Mutating a nanobody against a bacterial DUF6434 protein

The surface this nanobody covers on its target, a bacterial DUF6434 domain-containing protein, consists mostly of loops with a helical edge. It mixes exposed hydrophobic side chains with acidic ones. All structures and binding changes here are computed by a model, not measured.

Target sequence: MEKFDWHKNPIDDYTIITDSYKTTQNVRRYFKSKFGESFKFDRTFMDWMKNATGLTMADAAQEWIRRQASK

Starting nanobody: QVQLVESGGGLVQAGGSLRLSCAASGRTSNIYAMGWFRQAQGKEREFVATIRWSDGRTYYTNSVKGRFTISRDDATNTVYLQMNSLKPEDTAIYYCAAYERLSGGSTYYGGRIGYWGQGTQVTVSS

In silico complex, binder last:
């Protein structure tokens, strides 16, 4: 069973979040490409990502938007 | 618009097996993966397994690896979950999910889980 390499493999809207997920620079680049260079993880969103196995990166982007709207 | 019809849930003794099925119908051309999530009483829905349609690549949550196998039938847009060596902690409502490719409108949403089934109960007694 091969694991997705969260440091090297391409991340796009279709990428499925797996149990091997890590908040890497590659992941940060994905979110910055969506939301601009000002994007920063906070602890609660970082924790949410670790529990988001099975969702897509697009689902994660939508969750971030939802969290910003509730501030 | 896609409809998901689940079947195969039930009551089984620990150590037993069940096979879940989920058939997708409707406008399925945008579905690029299908999978299973589960929700136990008082807990959040959690990922179980998914299979990507283009290449058949599978992904599993760690707690089911080696016990559960996800498979597909391309001709009928049906996904199966073979659950072996069942444990009481596998007791949950199992939901089928379909991953939808989006086009037009939104520039940063190319894929998402777009459809969910109604759920099928799996109960594993000791």
């Amino acid at each position: 069973m091969e694991k997705f390499d969260w440091h090297k493999n391409p991340i796009d809207d279709y990428t499925i979040i797996t149990d091997s997920y890590k908040t890497t620079q590659n992941v940060r680049r994905y979110f910055k490409s969506k939301f601009g260079e000002s994007f920063k993880f906070d602890r609660t969103f970082m924790d949410w990502m670790k529990n988001a196995t099975g969702l897509t990166m697009a689902d994660a982007a939508q969750e971030w938007i939802r969290r910003q709207a509730s501030k | 618009q896609v409809q998901l019809v689940e079947s195969g849930g039930g009551l089984v003794q620990a150590g037993g097996s069940l096979r879940l099925s989920c058939a997708a119908s409707g406008r399925t051309s945008n579905i690029y993966a299908m999978g299973w999530f589960r929700q136990a009483q008082g807990k959040e829905r959690e990922f179980v397994a998914t299979i990507r349609w283009s290449d058949g690549r599978t992904y599993y949550t760690n707690s089911v690896k080696g016990r559960f196998t996800i498979s597909r039938d391309d001709a009928t847009n049906t996904v199966y979950l073979q659950m072996n060596s069942l444990k009481p902690e596998d007791t949950a409502i199992y939901y089928c999910a379909a991953y939808e490719r989006l086009s037009g409108g939104s520039t940063y949403y190319g894929g998402r889980i777009g459809y969910w089934g109604q759920g099928t109960q799996v109960t594993v007694s000791s």

Residues are numbered sequentially along each chain, without an antibody numbering scheme. They belong to the nanobody unless marked as the target's. Each variant is made from, and compared with, the best design so far, called the template.

Y32 in CDR1 packs on target Y14, and the backbone of G110 in CDR3 hydrogen-bonds to target D13 and Y14. Would switching to Y32F/G110Q improve the design?

Prediction: Yes, and this becomes the template. Both new side chains rest against target Y14, while the glycine's hydrogen bonds disappear. Fuller packing around that ring may help, though neither mutation can be credited alone.

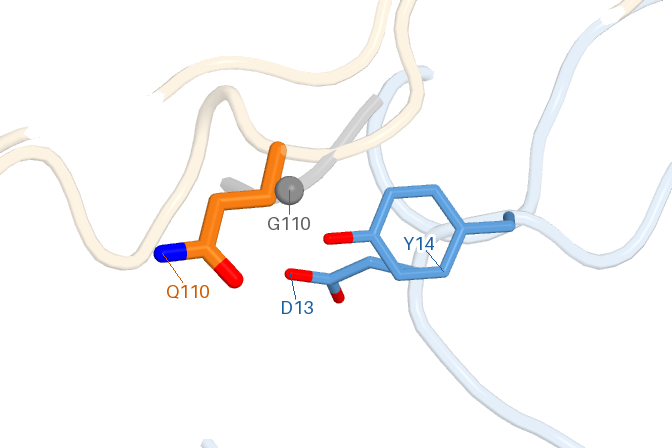
G110Q beside target D13 and Y14, with the old side chain in gray, the new in orange and target residues in blue. These views use one predicted model apiece and draw its polar contacts as dashes; the description keeps to bonds found in a majority of the models.

Y108 in CDR3 only grazes target K34. Is Y108I an improvement over the template?

Prediction: No, it is on par, so Y108 stays. Isoleucine hydrogen-bonds to target K34 through its backbone, suggesting that this helical edge does not need the ring.

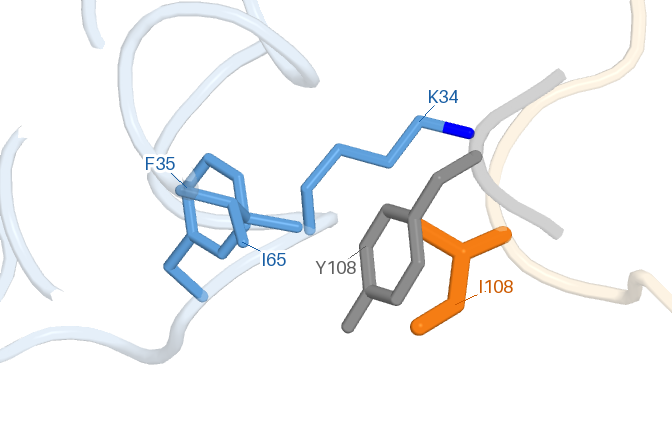
Y108I near target K34, F35 and I65.

In CDR2, R52 has no steady contact and T58 brushes target M1. What is the net effect of R52L/T58Y?

Prediction: A net gain, and both mutations are carried forward. L52 packs on target Y14 and Y58 on target M1. The nanobody shifts, and R57 forms a salt bridge with target D12. Added hydrophobic contact and the new pose may both contribute.

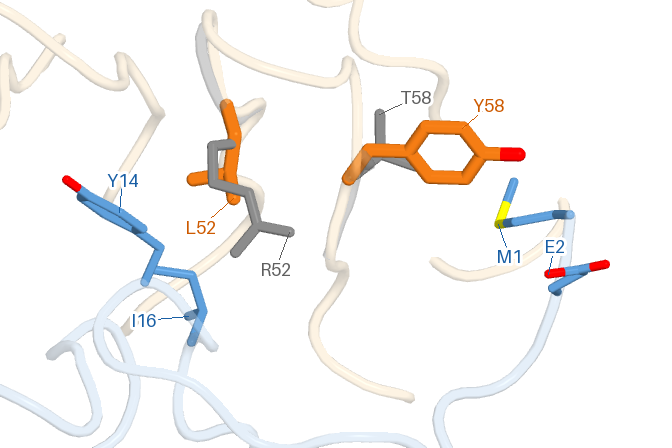
R52L/T58Y with target M1, E2, Y14 and I16, the old binder laid onto the new pose.

F32 packs on target Y14 and T56, and Y58 on target M1. Would F32L/Y58F make a better design?

Prediction: No, a large setback, and the template stands. The model cannot place this variant reliably, so contacts cannot show whether the lost ring or the lost hydroxyl matters more.

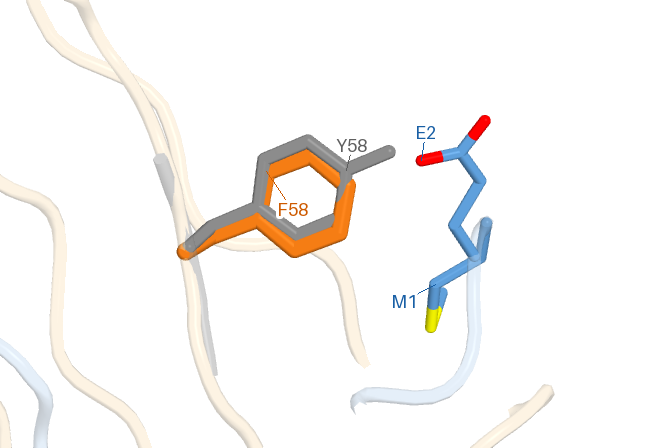
Y58F near target M1 and E2, laid onto the earlier pose.

R57 in CDR2 pairs with target D12. Does R57A improve on the template?

Prediction: No, it is a long step backward. Alanine makes no steady contact, the pose shifts, and L52 leaves target Y14. The salt bridge probably helps hold the nanobody in position, and R57 is kept.

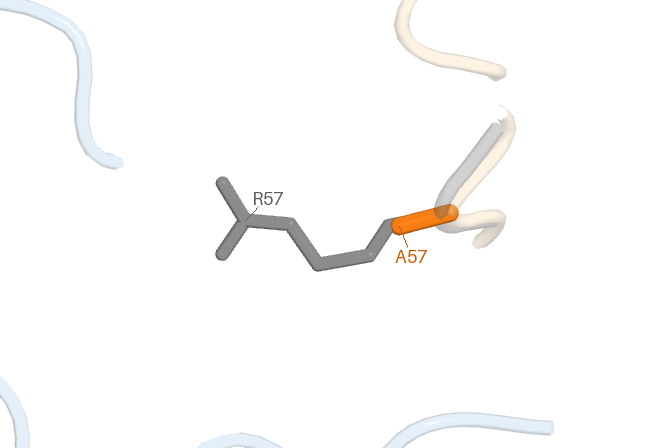
R57A, the old binder laid onto the new pose, with no target residue close enough to draw.

G111 in CDR3 lies at the fringe of target D59. How does G111T change predicted binding?

Prediction: A net gain, giving a new template. Threonine packs on target Y14 and hydrogen-bonds to target T56 and D59, while L52 also reaches target I16. A side chain here seems to fill space that glycine leaves empty.

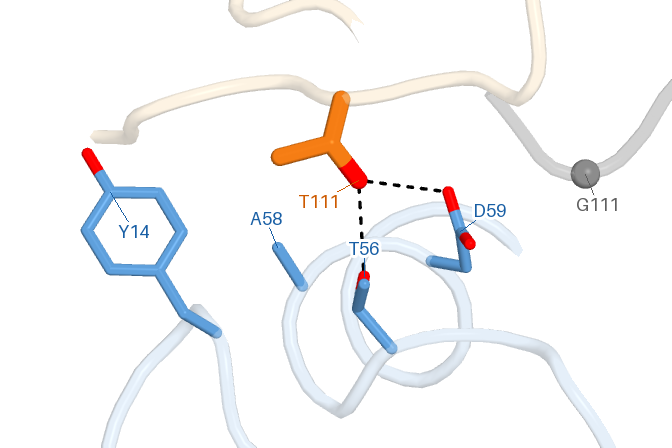
G111T among target Y14, T56, A58 and D59, the old binder laid onto the new pose.

Y58 now just skims target E2, while T111 contacts target Y14, T56 and D59. Would the reversion Y58T/T111G help?

Prediction: No, a large setback, so both residues stay. T58 has no steady partner, and G111 keeps only a backbone hydrogen bond to target T56. The pose shifts, costing F32, F47 and L52 contacts. Losing threonine 111 likely explains part of this, but the share of position 58 is uncertain.

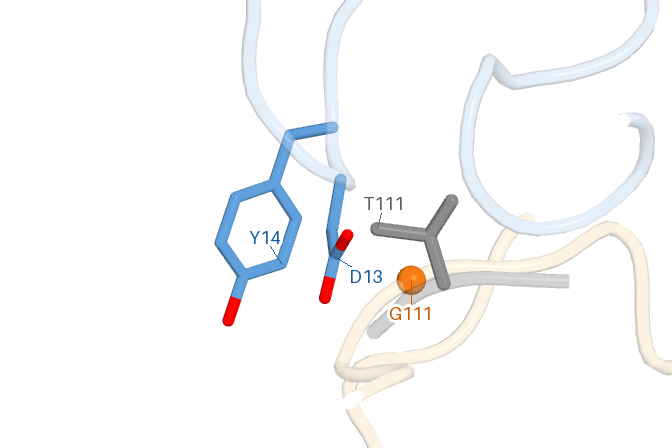
T111G near target D13 and Y14, the old binder laid onto the new pose.

Y109 in CDR3 makes glancing contact with target D13 and A58. Is Y109W an improvement?

Prediction: No, it is on par and is not adopted. Tryptophan packs on target Y14 and its backbone hydrogen-bonds to target D13, showing that extra contacts need not bring a gain.

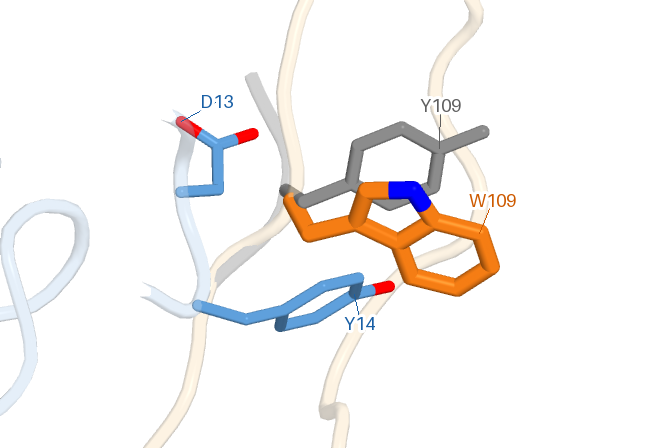
Y109W beside target D13 and Y14.

F32 rests on target Y14 and T56. Y99 in CDR3 packs on target I16 and T56 and hydrogen-bonds to the backbone of target G54. What does F32W/Y99H do overall?

Prediction: A large net loss, leaving the template unchanged. W32 keeps both partners, but H99 loses the hydrogen bond and only brushes its neighbors. Histidine may be too short, although the bulkier tryptophan could also contribute.

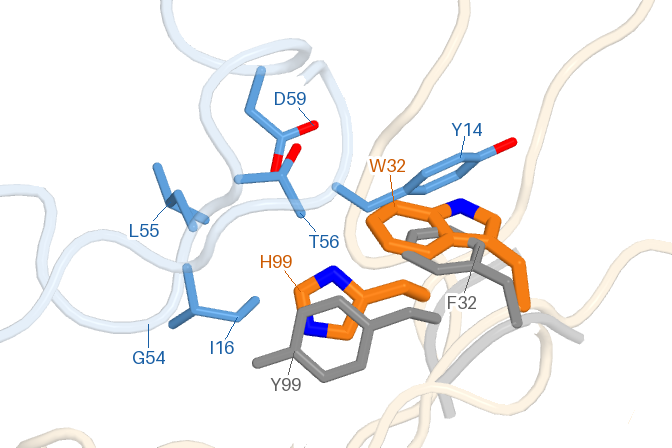
F32W/Y99H with target Y14, I16, G54, T56 and D59.

Y59 in CDR2 covers target F4, T15, I16 and T18, while Y99 bonds to target G54. Would Y59F/Y99F improve the design?

Prediction: No, a large setback, and both tyrosines remain. The rings keep their packing, but F99 has no hydroxyl to donate to the target backbone. That lost bond is a plausible cause, though both hydroxyls are removed together.

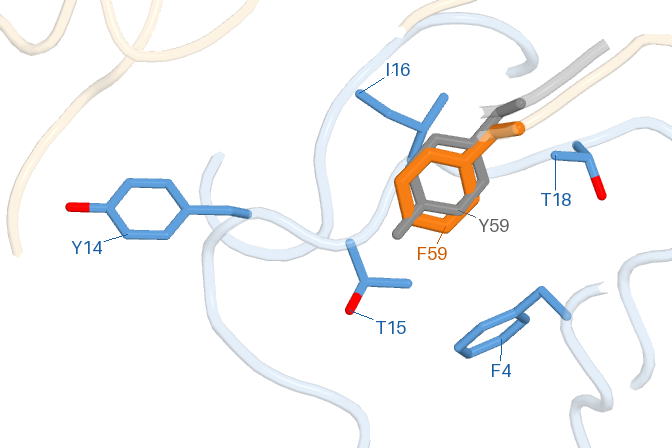
Y59F against target F4, T15, I16 and T18.

The same tyrosines, Y59 and Y99, both touch target I16. Is Y59I/Y99L better than the template?

Prediction: No, it is far worse and is dropped. No trustworthy pose emerges. Branched aliphatic side chains may lack the reach and flat faces needed at one or both positions.

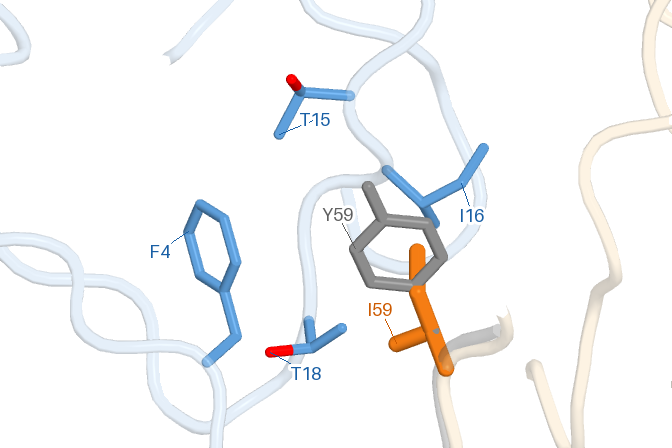
Y59I near target F4, T15, I16 and T18, laid onto the earlier pose.

F32 lies against target Y14 and T56. What is the net effect of F32R?

Prediction: A large net loss, so F32 stays. Arginine still touches target Y14 but loses target T56, and T111 no longer bonds to target D59. A flexible, charged chain probably fits this spot less well than the rigid, nonpolar ring.

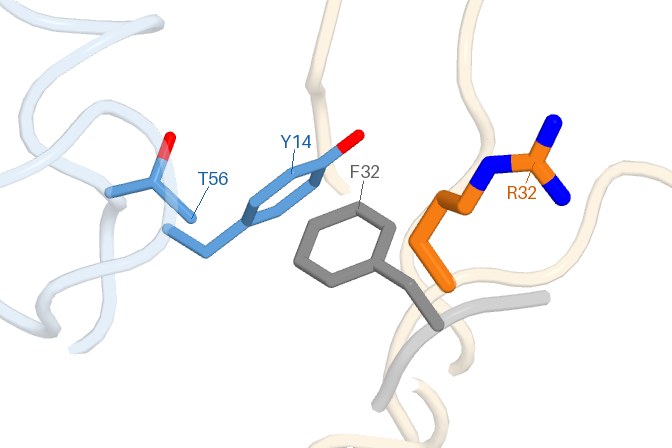
F32R beside target Y14 and T56.

T111 packs on target Y14 and hydrogen-bonds to target T56 and D59. Would T111L be a step up?

Prediction: No, a lateral change, and threonine is retained. Leucine packs on target D13, Y14, T56 and A58, with a backbone hydrogen bond to T56. Broader packing apparently makes up for the missing hydroxyl.

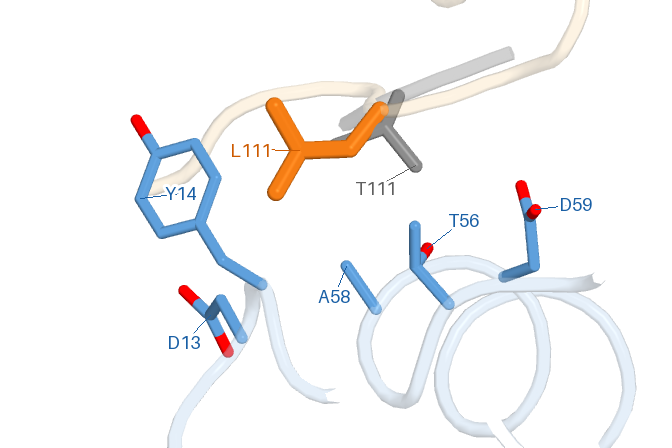
T111L among target D13, Y14, T56, A58 and D59.

Y109 still sits loosely by target D13 and A58. Does Y109H improve on the template?

Prediction: No, it is on par, and the template stands. Histidine packs on target D13 and Y14 and bonds to D13 through its backbone. As with tryptophan, exchanging rings makes little difference.

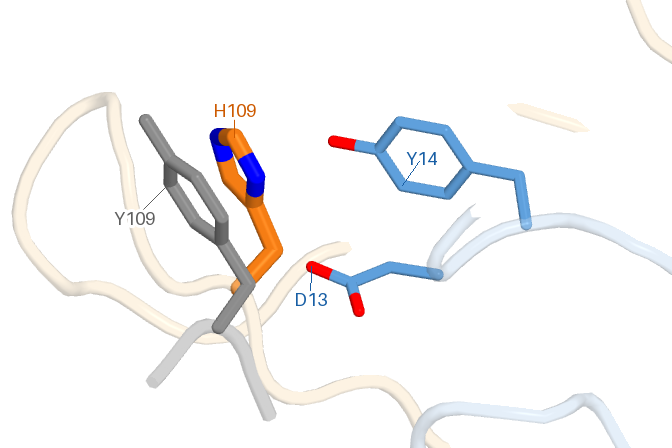
Y109H beside target D13 and Y14.

I113 in CDR3 lightly touches target G54 and L55. How does I113W affect predicted binding?

Prediction: A large net loss, so isoleucine stays. Tryptophan hydrogen-bonds to the backbone of target G54, but F37 loses that residue, and L52 and Y99 lose target I16. The bulky ring probably pushes neighboring contacts apart.

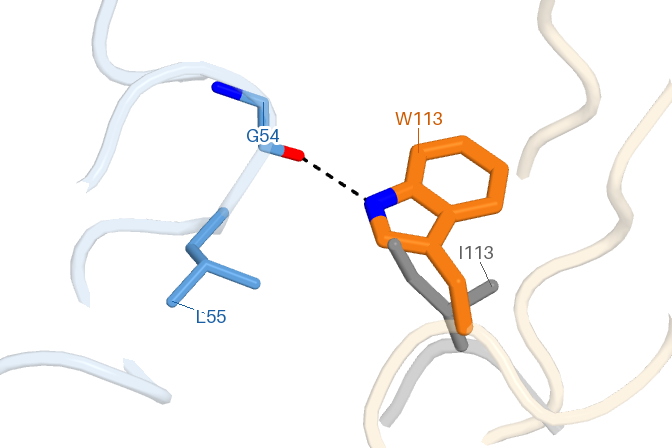
I113W next to target G54 and L55.

Y109 has only marginal contact with target D13 and A58. Would switching to Y109R improve the design?

Prediction: Yes, and it becomes the template. Arginine packs on target D13 and Y14 and hydrogen-bonds to Y14. It may fit beside them better than a ring does. Its charge could also suit the acidic surroundings, although no salt bridge appears.

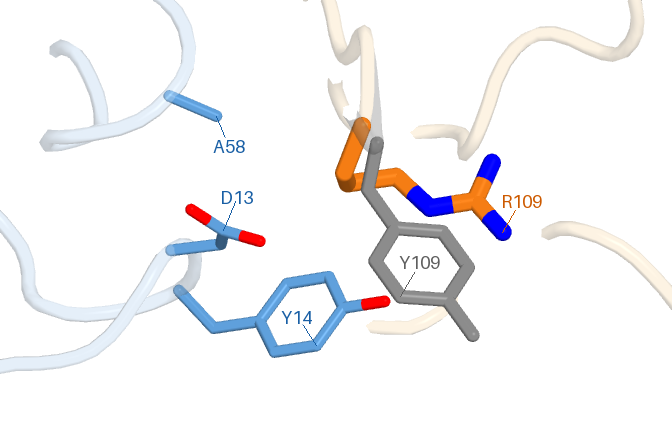
Y109R near target D13, Y14 and A58.

Y99 packs on target I16, G54 and T56 and bonds to the G54 backbone. Is Y99W an improvement?

Prediction: No, a step backward, and tyrosine stays. Tryptophan keeps the hydrogen bond but packs only on target I16, and F37 loses target G54. Shape therefore seems to matter here alongside hydrogen bonding.

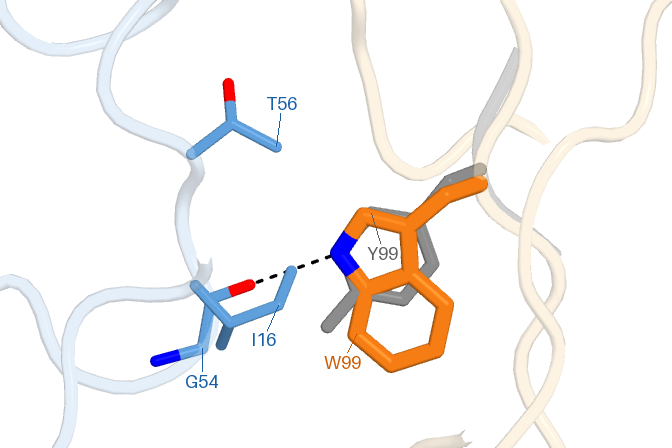
Y99W with target I16, G54 and T56.

R109 packs on target D13 and Y14 and hydrogen-bonds to Y14. What is the net effect of R109V?

Prediction: No net effect, so arginine remains. Valine keeps the packing without the charge or hydrogen bond, suggesting that neither is essential. The contacts do not explain why histidine, which packs similarly, brings no gain over tyrosine.

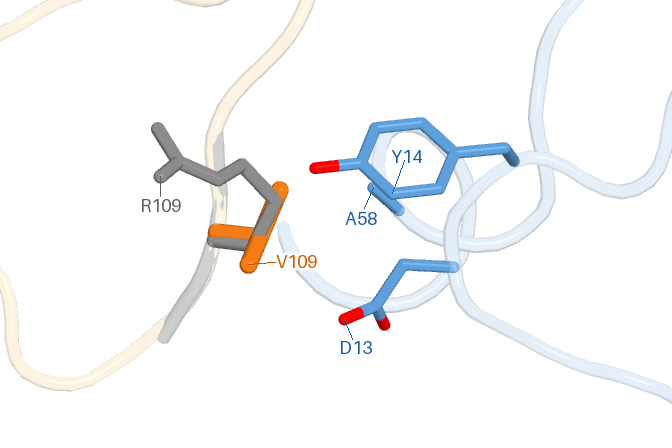
R109V near target D13, Y14 and A58.

The best design overall carries Y32F/R52L/T58Y/Y109R/G110Q/G111T. It has a confidently modelled interface and is predicted to bind far better than the starting nanobody.

Final sequence: QVQLVESGGGLVQAGGSLRLSCAASGRTSNIFAMGWFRQAQGKEREFVATILWSDGRYYYTNSVKGRFTISRDDATNTVYLQMNSLKPEDTAIYYCAAYERLSGGSTYRQTRIGYWGQGTQVTVSS

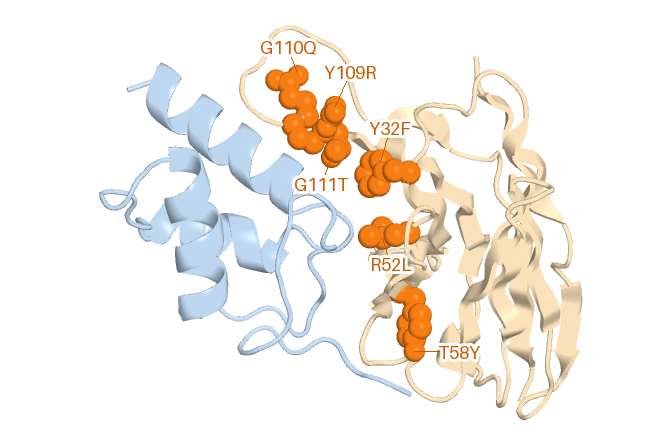
The final complex, with the target in pale blue, the binder in pale orange and the changed side chains as orange spheres.

The predictions favor a binder that surrounds target Y14 and covers target I16. Around Y14, they favor phenylalanine at 32, threonine or leucine at 111, and arginine or valine at 109. Leucine at 52 joins this cluster, though its benefit is seen only together with tyrosine at 58. Y59 and Y99 both pack on I16, and Y99 also donates a hydrogen bond to the target G54 backbone. R57 supplies the positive charge for target D12. Framework residues, never mutated here, complete the interface: F37 and F47 lie on target G54, and T61 and N62 bond to target D19.

Position 108 accepts tyrosine or isoleucine about equally. The predictions argue against arginine at 32, alanine at 57, a return to glycine at 111, tryptophan at 99 or 113, and replacing the tyrosines at 59 and 99 together. A new contact appears most useful when it leaves the neighboring packing intact.